The target is dihydrofolate reductase from Phreatobacter.

Target sequence: MTPIVLIAAVAANGAIGRDNHLLWRLKSDMAHFRAATAGLPLVMGRKTFESFGGKPLPTRLNIVASRQPGLSLPGAVVTGSLEAALAIAHAEALRSGAPEIAVLGGADIYAQAMPRADRLLITHVDAEPEADAFFPAIDPAIWTAETGTEHPAGPGDDHPFRVVAYRRTSGGTPHGAAQGPDTSPR

Starting binder sequence: SEEERFIRSMVVVRAFSKAESKSEESVQALLQYLKIVARDLRKRGYSEEEVIEAAKKHVKEYFESLDIPNGEELAKKVLSRVVELIRKVYAEN

Folding the sequences together gives this model.
Amino acid sequence: MTPIVLIAAVAANGAIGRDNHLLWRLKSDMAHFRAATAGLPLVMGRKTFESFGGKPLPTRLNIVASRQPGLSLPGAVVTGSLEAALAIAHAEALRSGAPEIAVLGGADIYAQAMPRADRLLITHVDAEPEADAFFPAIDPAIWTAETGTEHPAGPGDDHPFRVVAYRRTSGGTPHGAAQGPDTSPR
Amino acid sequence: SEEERFIRSMVVVRAFSKAESKSEESVQALLQYLKIVARDLRKRGYSEEEVIEAAKKHVKEYFESLDIPNGEELAKKVLSRVVELIRKVYAEN
Repeated sequence: MTPIVLIAAVAANGAIGRDNHLLWRLKSDMAHFRAATAGLPLVMGRKTFESFGGKPLPTRLNIVASRQPGLSLPGAVVTGSLEAALAIAHAEALRSGAPEIAVLGGADIYAQAMPRADRLLITHVDAEPEADAFFPAIDPAIWTAETGTEHPAGPGDDHPFRVVAYRRTSGGTPHGAAQGPDTSPR
Repeated sequence: SEEERFIRSMVVVRAFSKAESKSEESVQALLQYLKIVARDLRKRGYSEEEVIEAAKKHVKEYFESLDIPNGEELAKKVLSRVVELIRKVYAEN
């Protein structure tokens, strides 16, 4: 099975958005995002797709999970559930040789995907804004920080940030997410 | 190799074959995805015939691997839907 990585920018208070808008502008983090998602299938909710301008991010399959009946987004695959979106993403990863599937949010998508995730790639933003959308708790009993890179605020960045890659601890392997060839009960 | 990448492009057909028993929503999502893959192959210069032949091979191999009594009939149903979509993509201007 292709590993799943959640990619998010998260404030110190867990905030990721308010009123369907980004809470900050981090120009330096966009280069990181582009590099981290290169060649990967992308899974996201409709609001996140619209936050990118309502057009597919280029060179990568964009898959949108939405319950909205009849939704059509030219150039993207629209599915009715995260489960269907991940099935498409796995097929694309097999087709293209992509090493991971990237999940880009928003809050509902992150919450549903967290139990199945193998990695988190989190931009920790040095801010505590008011928000109505939050990233799921990163439980230190489950998630181990592997690397971290400090970024002072540069031109086009509203805040300093630190990029941290997390991996599940060996004792935190999710049920049904990263399984051997057969995990059926006997 | 370029041939390996072409052959690998048809793994979407296996995903479609697996989805037949899940839900109409999953089948429709995979048809949307197949359309994207077929357009990419057309843009890359593969003929309609080449893409259909690759699809036939993948459908046959999948259902043979299941070794079930009605596998050949299921393969025919899956392939007819896949071929119809590929032909529609190649008919676009």

All structures and binding effects here are computed, not measured, and would have to be confirmed by experiment.

## Mutant 1: Y33V

Y33V, in binder helix 2, scores below the starting design, which remains the incumbent. The tyrosine lies against target L61, I88, A91 and E92 and hydrogen bonds to E92 and R95. The mutant cannot be placed reliably, but valine is probably too short to span this patch, and it has no hydroxyl.

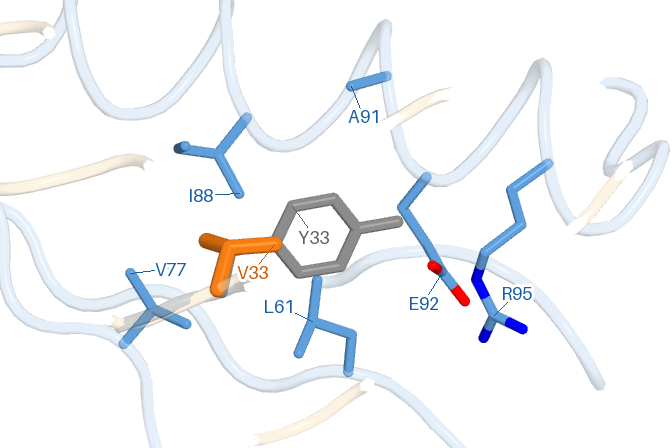
Y33V overlaid on the earlier pose, with the old side chain gray, the new one orange and target residues, including L61, I88 and E92, blue. Each close-up shows one of several predicted models, with close polar atoms joined by dashes; the text goes by what most predictions agree on, which may be fewer bonds.

## Mutant 2: Y33E

Y33E is predicted to diminish binding greatly. No dependable pose emerges, so the reason is an inference: glutamate gives up the ring that covers target L61 and I88 and would bring negative charge close to target E92.

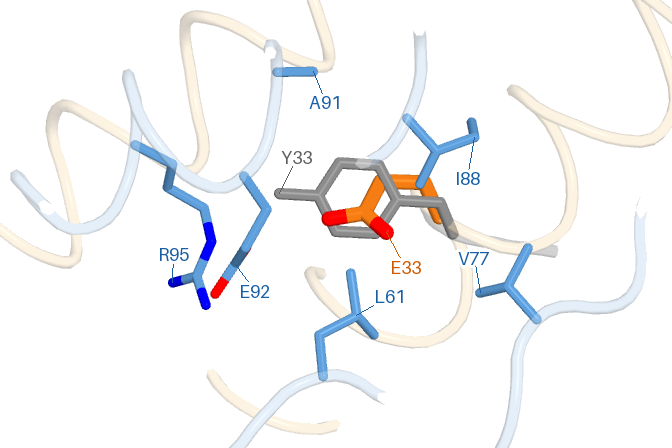
Y33E overlaid on the earlier pose, near target L61, I88, E92 and R95.

## Mutant 3: Q32W

Q32W is computed to be unfavorable. The glutamine, on binder helix 2, hydrogen bonds to the backbone of target V78 in a strand. The mutant's placement is uncertain, though a bulky, rigid indole may be unable to reproduce that bond.

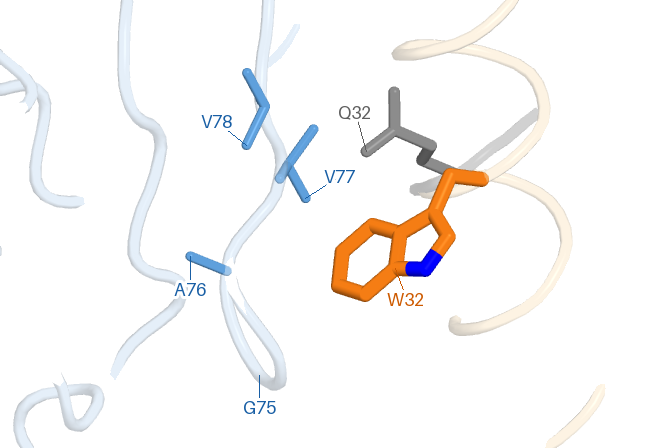
Q32W beside target G75, A76, V77 and V78.

## Mutant 4: Y33K

Y33K scores far below the incumbent. Lysine could in principle pair with target E92, but the mutant has no reliable pose. A flexible, charged chain probably substitutes poorly for a ring against target L61, I88 and A91, and target R95 may repel it.

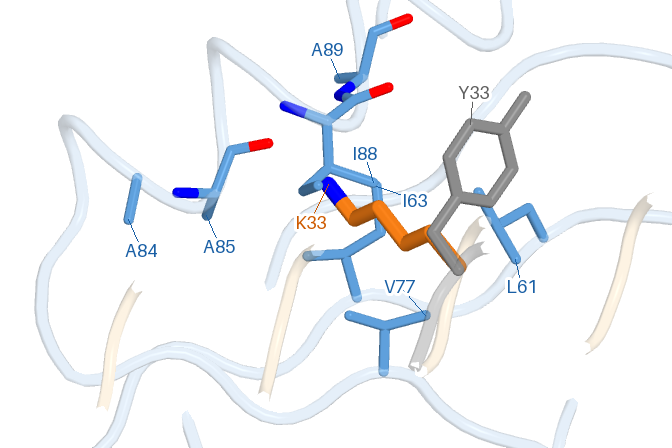
Y33K overlaid on the earlier pose, with target residues including L61, V77 and I88.

## Mutant 5: M10I

M10I leaves predicted binding about the same and is not kept. Neither side chain at this helix 1 position touches the target consistently, which fits a neutral exchange of hydrophobic residues.

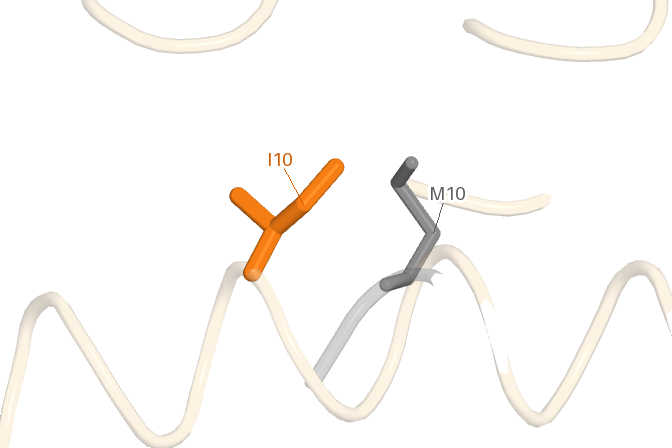
M10I with the old binder overlaid on the new pose and no target residue near enough to draw.

## Mutant 6: S26V

S26V is predicted to boost binding, and this mutant becomes the incumbent. The serine, in helix 2, only grazes target A84, whereas valine rests against target E83. The pose shifts: binder E25 gains a hydrogen bond to target S81, and binder A29 and L30 meet target A84 and A87, respectively. The added nonpolar surface may help seat helix 2 along the target helix.

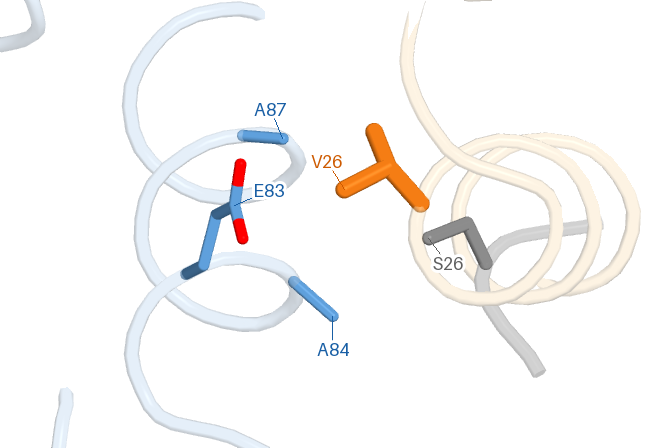
S26V next to target E83, A84 and A87.

## Mutant 7: Y33W

With Y33W, the design scores below the incumbent. Tryptophan still covers target L61, I88 and A91 and hydrogen bonds to E92, but it merely touches target R95, where tyrosine makes a hydrogen bond. The binder shifts, gaining hydrogen bonds to the backbone of target V78, G80 and S81 while binder S9, V26 and A29 lose their contacts with target R95, E83 and A84. The larger ring seems to fit at the expense of packing elsewhere.

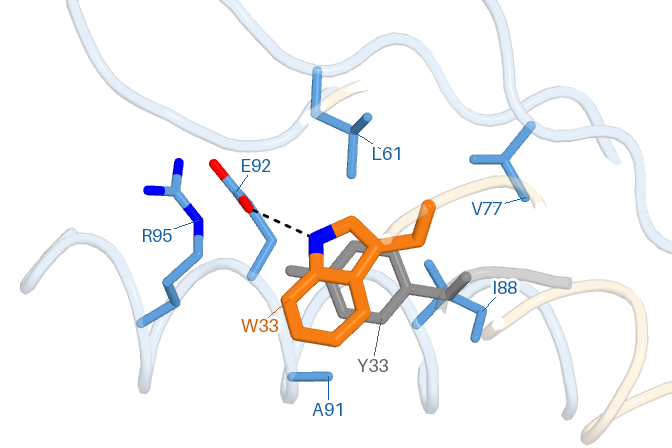
Y33W among target L61, I88, A91, E92 and R95.

## Mutant 8: A15E

A15E is computed to be strongly favorable and is carried forward. The helix 1 alanine hardly reaches target A91, while glutamate lies against both A91 and L94. Binder Q32 also regains its hydrogen bond to the target V78 backbone. No salt bridge appears, so the benefit may owe more to the side chain's length than to its charge.

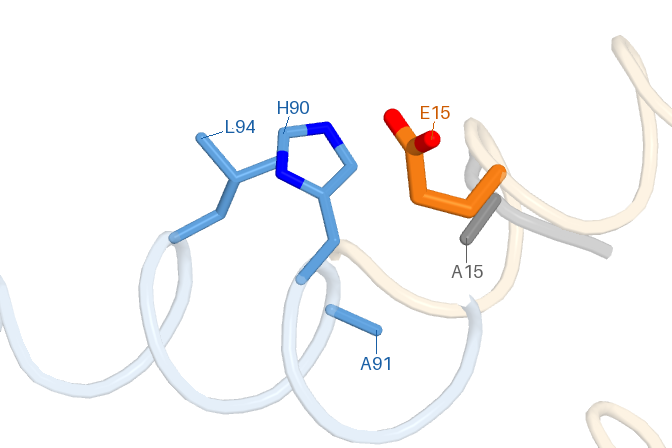
A15E beside target H90, A91 and L94.

## Mutant 9: A29S

A29S is predicted to diminish binding. The helix 2 alanine sits against target A84 and I88. Serine keeps only I88, and binder Q32 loses its bond to target V78. A hydroxyl is probably a poor match for this close, nonpolar contact.

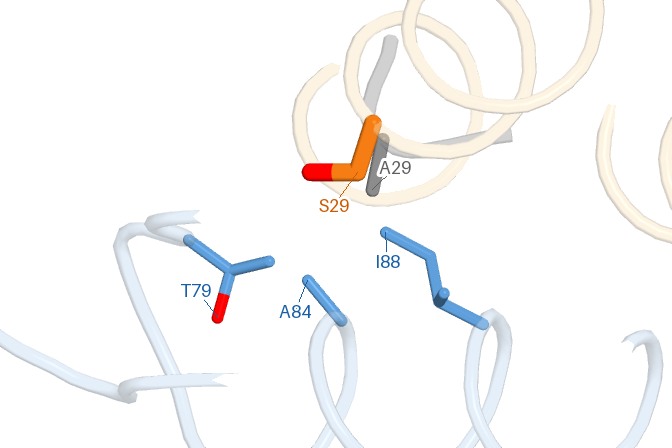
A29S facing target T79, A84 and I88.

## Mutant 10: F16I

F16I scores above the incumbent and is retained alongside S26V and A15E. Neither residue at this helix 1 position makes lasting contact with the target, and the only gain is binder E25 settling against target A84. The contacts do not readily explain the result, though a change in the binder's internal packing is possible.

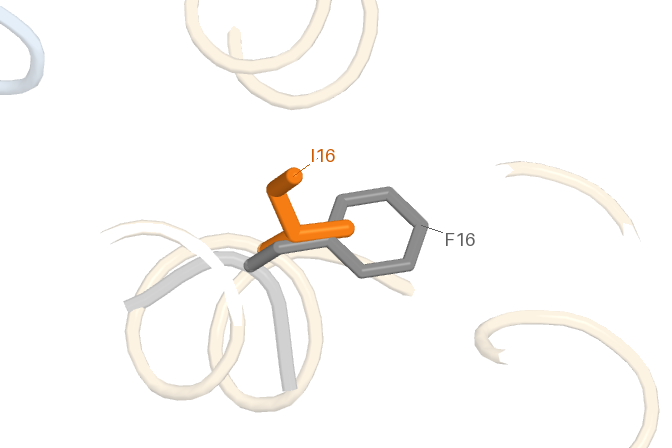
F16I, with no target residue close enough to show.

## Mutant 11: Y33R

Y33R is computed to be unfavorable. Arginine keeps contact with target L61 and I88 and forms a salt bridge with E92, but it leaves target A91 and places positive charge near R95. Binder Q32 also loses target V77 and V78, and binder E25 loses target A84. The salt bridge apparently cannot make up for the fit of the tyrosine.

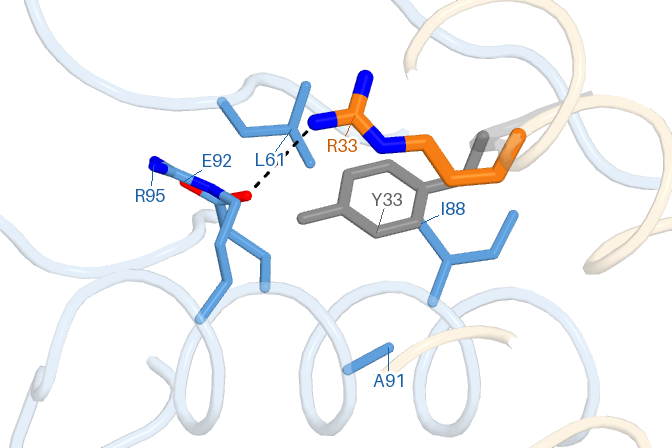
Y33R among target L61, I88, A91, E92 and R95.

## Mutant 12: V12S

V12S scores level with the incumbent, so valine stays. Serine gives up this helix 1 position's contact with target A91, while binder V11 and E15 lose target R95 and L94, respectively. Meanwhile target R95 gains a contact with binder V37 and a salt bridge with binder D40, which may offset the losses.

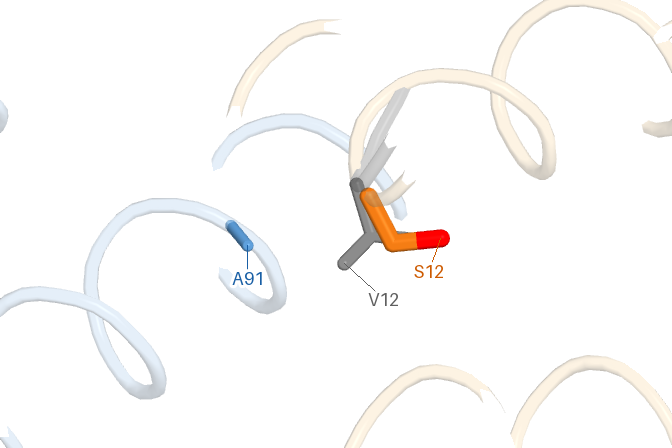
V12S near target A91.

## Mutant 13: R8F

Predicted binding hardly changes with R8F, which is not adopted. The helix 1 arginine leans on target R95, and phenylalanine leans on target L94 instead. One contact seems to be worth about as much as the other.

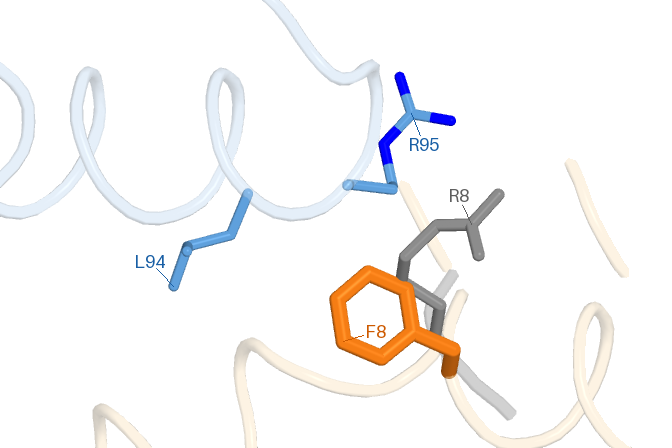
R8F alongside target L94 and R95.

## Mutant 14: Q32R

Q32R is computed to be neutral, and the incumbent stands. Arginine loses glutamine's contact with target V77 but preserves the hydrogen bond to the V78 backbone. Taken with Q32W, this suggests that the position needs a flexible hydrogen-bonding side chain.

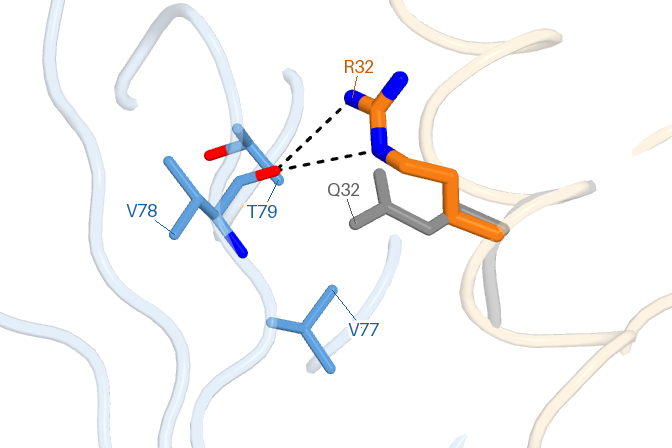
Q32R beside target V77, V78 and T79.

## Mutant 15: V12I

V12I is predicted to diminish binding. Both residues touch target A91, but with isoleucine, binder V11, E25 and Q32 lose their packing against target R95, A84 and V77, respectively. Since serine is tolerated here, the likely problem is extra bulk nudging the surfaces apart.

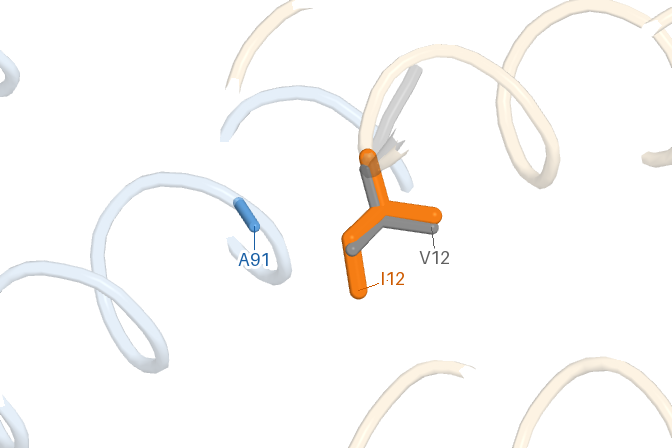
V12I facing target A91.

## Mutant 16: S21E

S21E scores about the same as the incumbent and is left out. Neither serine nor glutamate in this binder loop holds a contact with the target, so the added charge appears to have no partner.

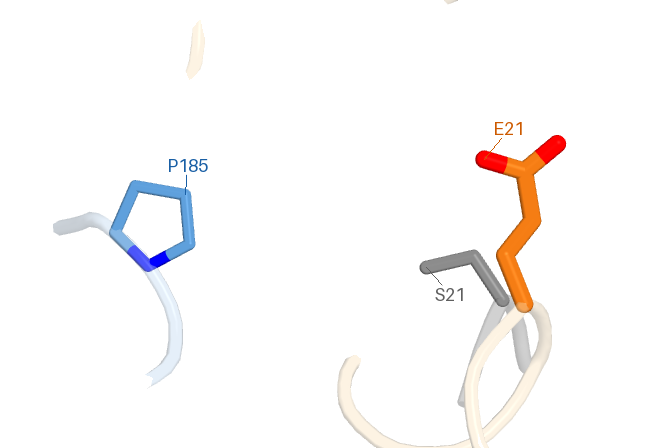
S21E with target P185.

## Mutant 17: I68Y

I68Y has no appreciable effect on predicted binding, and isoleucine is retained. This is another binder loop position where neither the old nor the new side chain engages the target consistently.

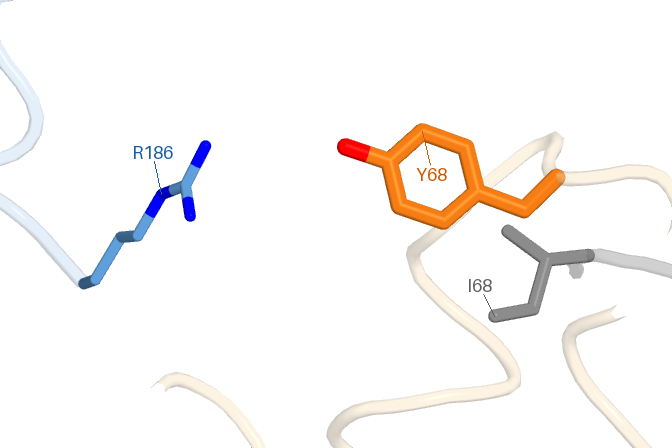
I68Y with target R186.

## Mutant 18: V11I

V11I is computed to be neither favorable nor unfavorable and is not kept. Both helix 1 side chains rest on target L94 and R95, and the extra carbon reaches no new partner.

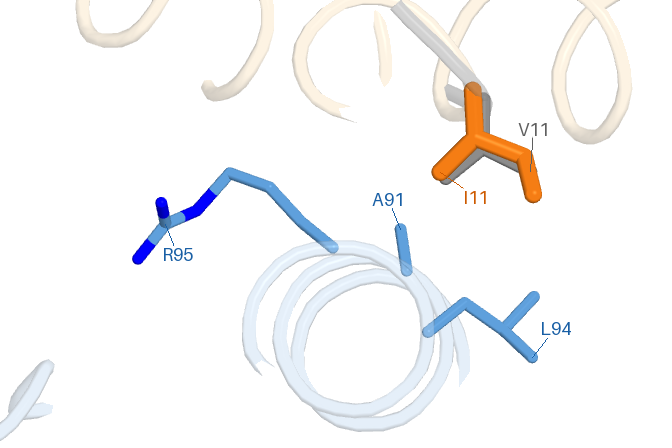
V11I near target A91, L94 and R95.

## What the target wants from a binder

The best design overall is S26V/A15E/F16I, which scores far above the start and has a confidently predicted interface.

Final binder sequence: SEEERFIRSMVVVREISKAESKSEEVVQALLQYLKIVARDLRKRGYSEEEVIEAAKKHVKEYFESLDIPNGEELAKKVLSRVVELIRKVYAEN

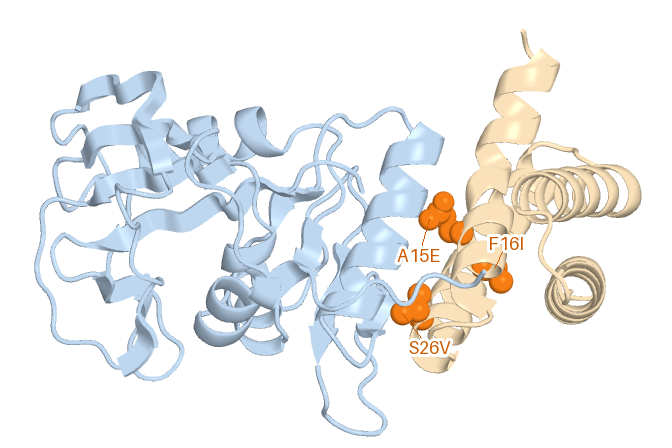
The whole final complex, with the target pale blue, the binder pale orange and the side chains from S26V/A15E/F16I as orange spheres.

The predictions favor two binder helices laid against the target helix spanning E83 to R95, with one also reaching the neighboring strand at V77 and V78. On binder helix 2, position 33 prefers tyrosine, whose ring covers target L61, I88 and A91 while its hydroxyl bonds to E92. Valine, tryptophan and arginine all score below it, and glutamate and lysine far below. Alanine is favored over serine at binder position 29, and valine over serine at 26. Binder position 32 suits glutamine or arginine, which can bond to the target V78 backbone, but not tryptophan. Binder E25 and L30 also make contacts, though alternatives to them are untested.

On helix 1, the largest predicted gain comes from glutamate at position 15, which reaches target L94. Binder position 12, opposite target A91, is best kept no larger than valine, whereas 11 accepts valine or isoleucine and 8 accepts arginine or phenylalanine. Isoleucine is favored over phenylalanine at 16, apparently for indirect reasons, and the mutations at 10, 21 and 68 make little difference. Above all, the predictions argue against replacing binder Y33, adding polarity at 29, or crowding 12 and 32 with hydrophobic bulk.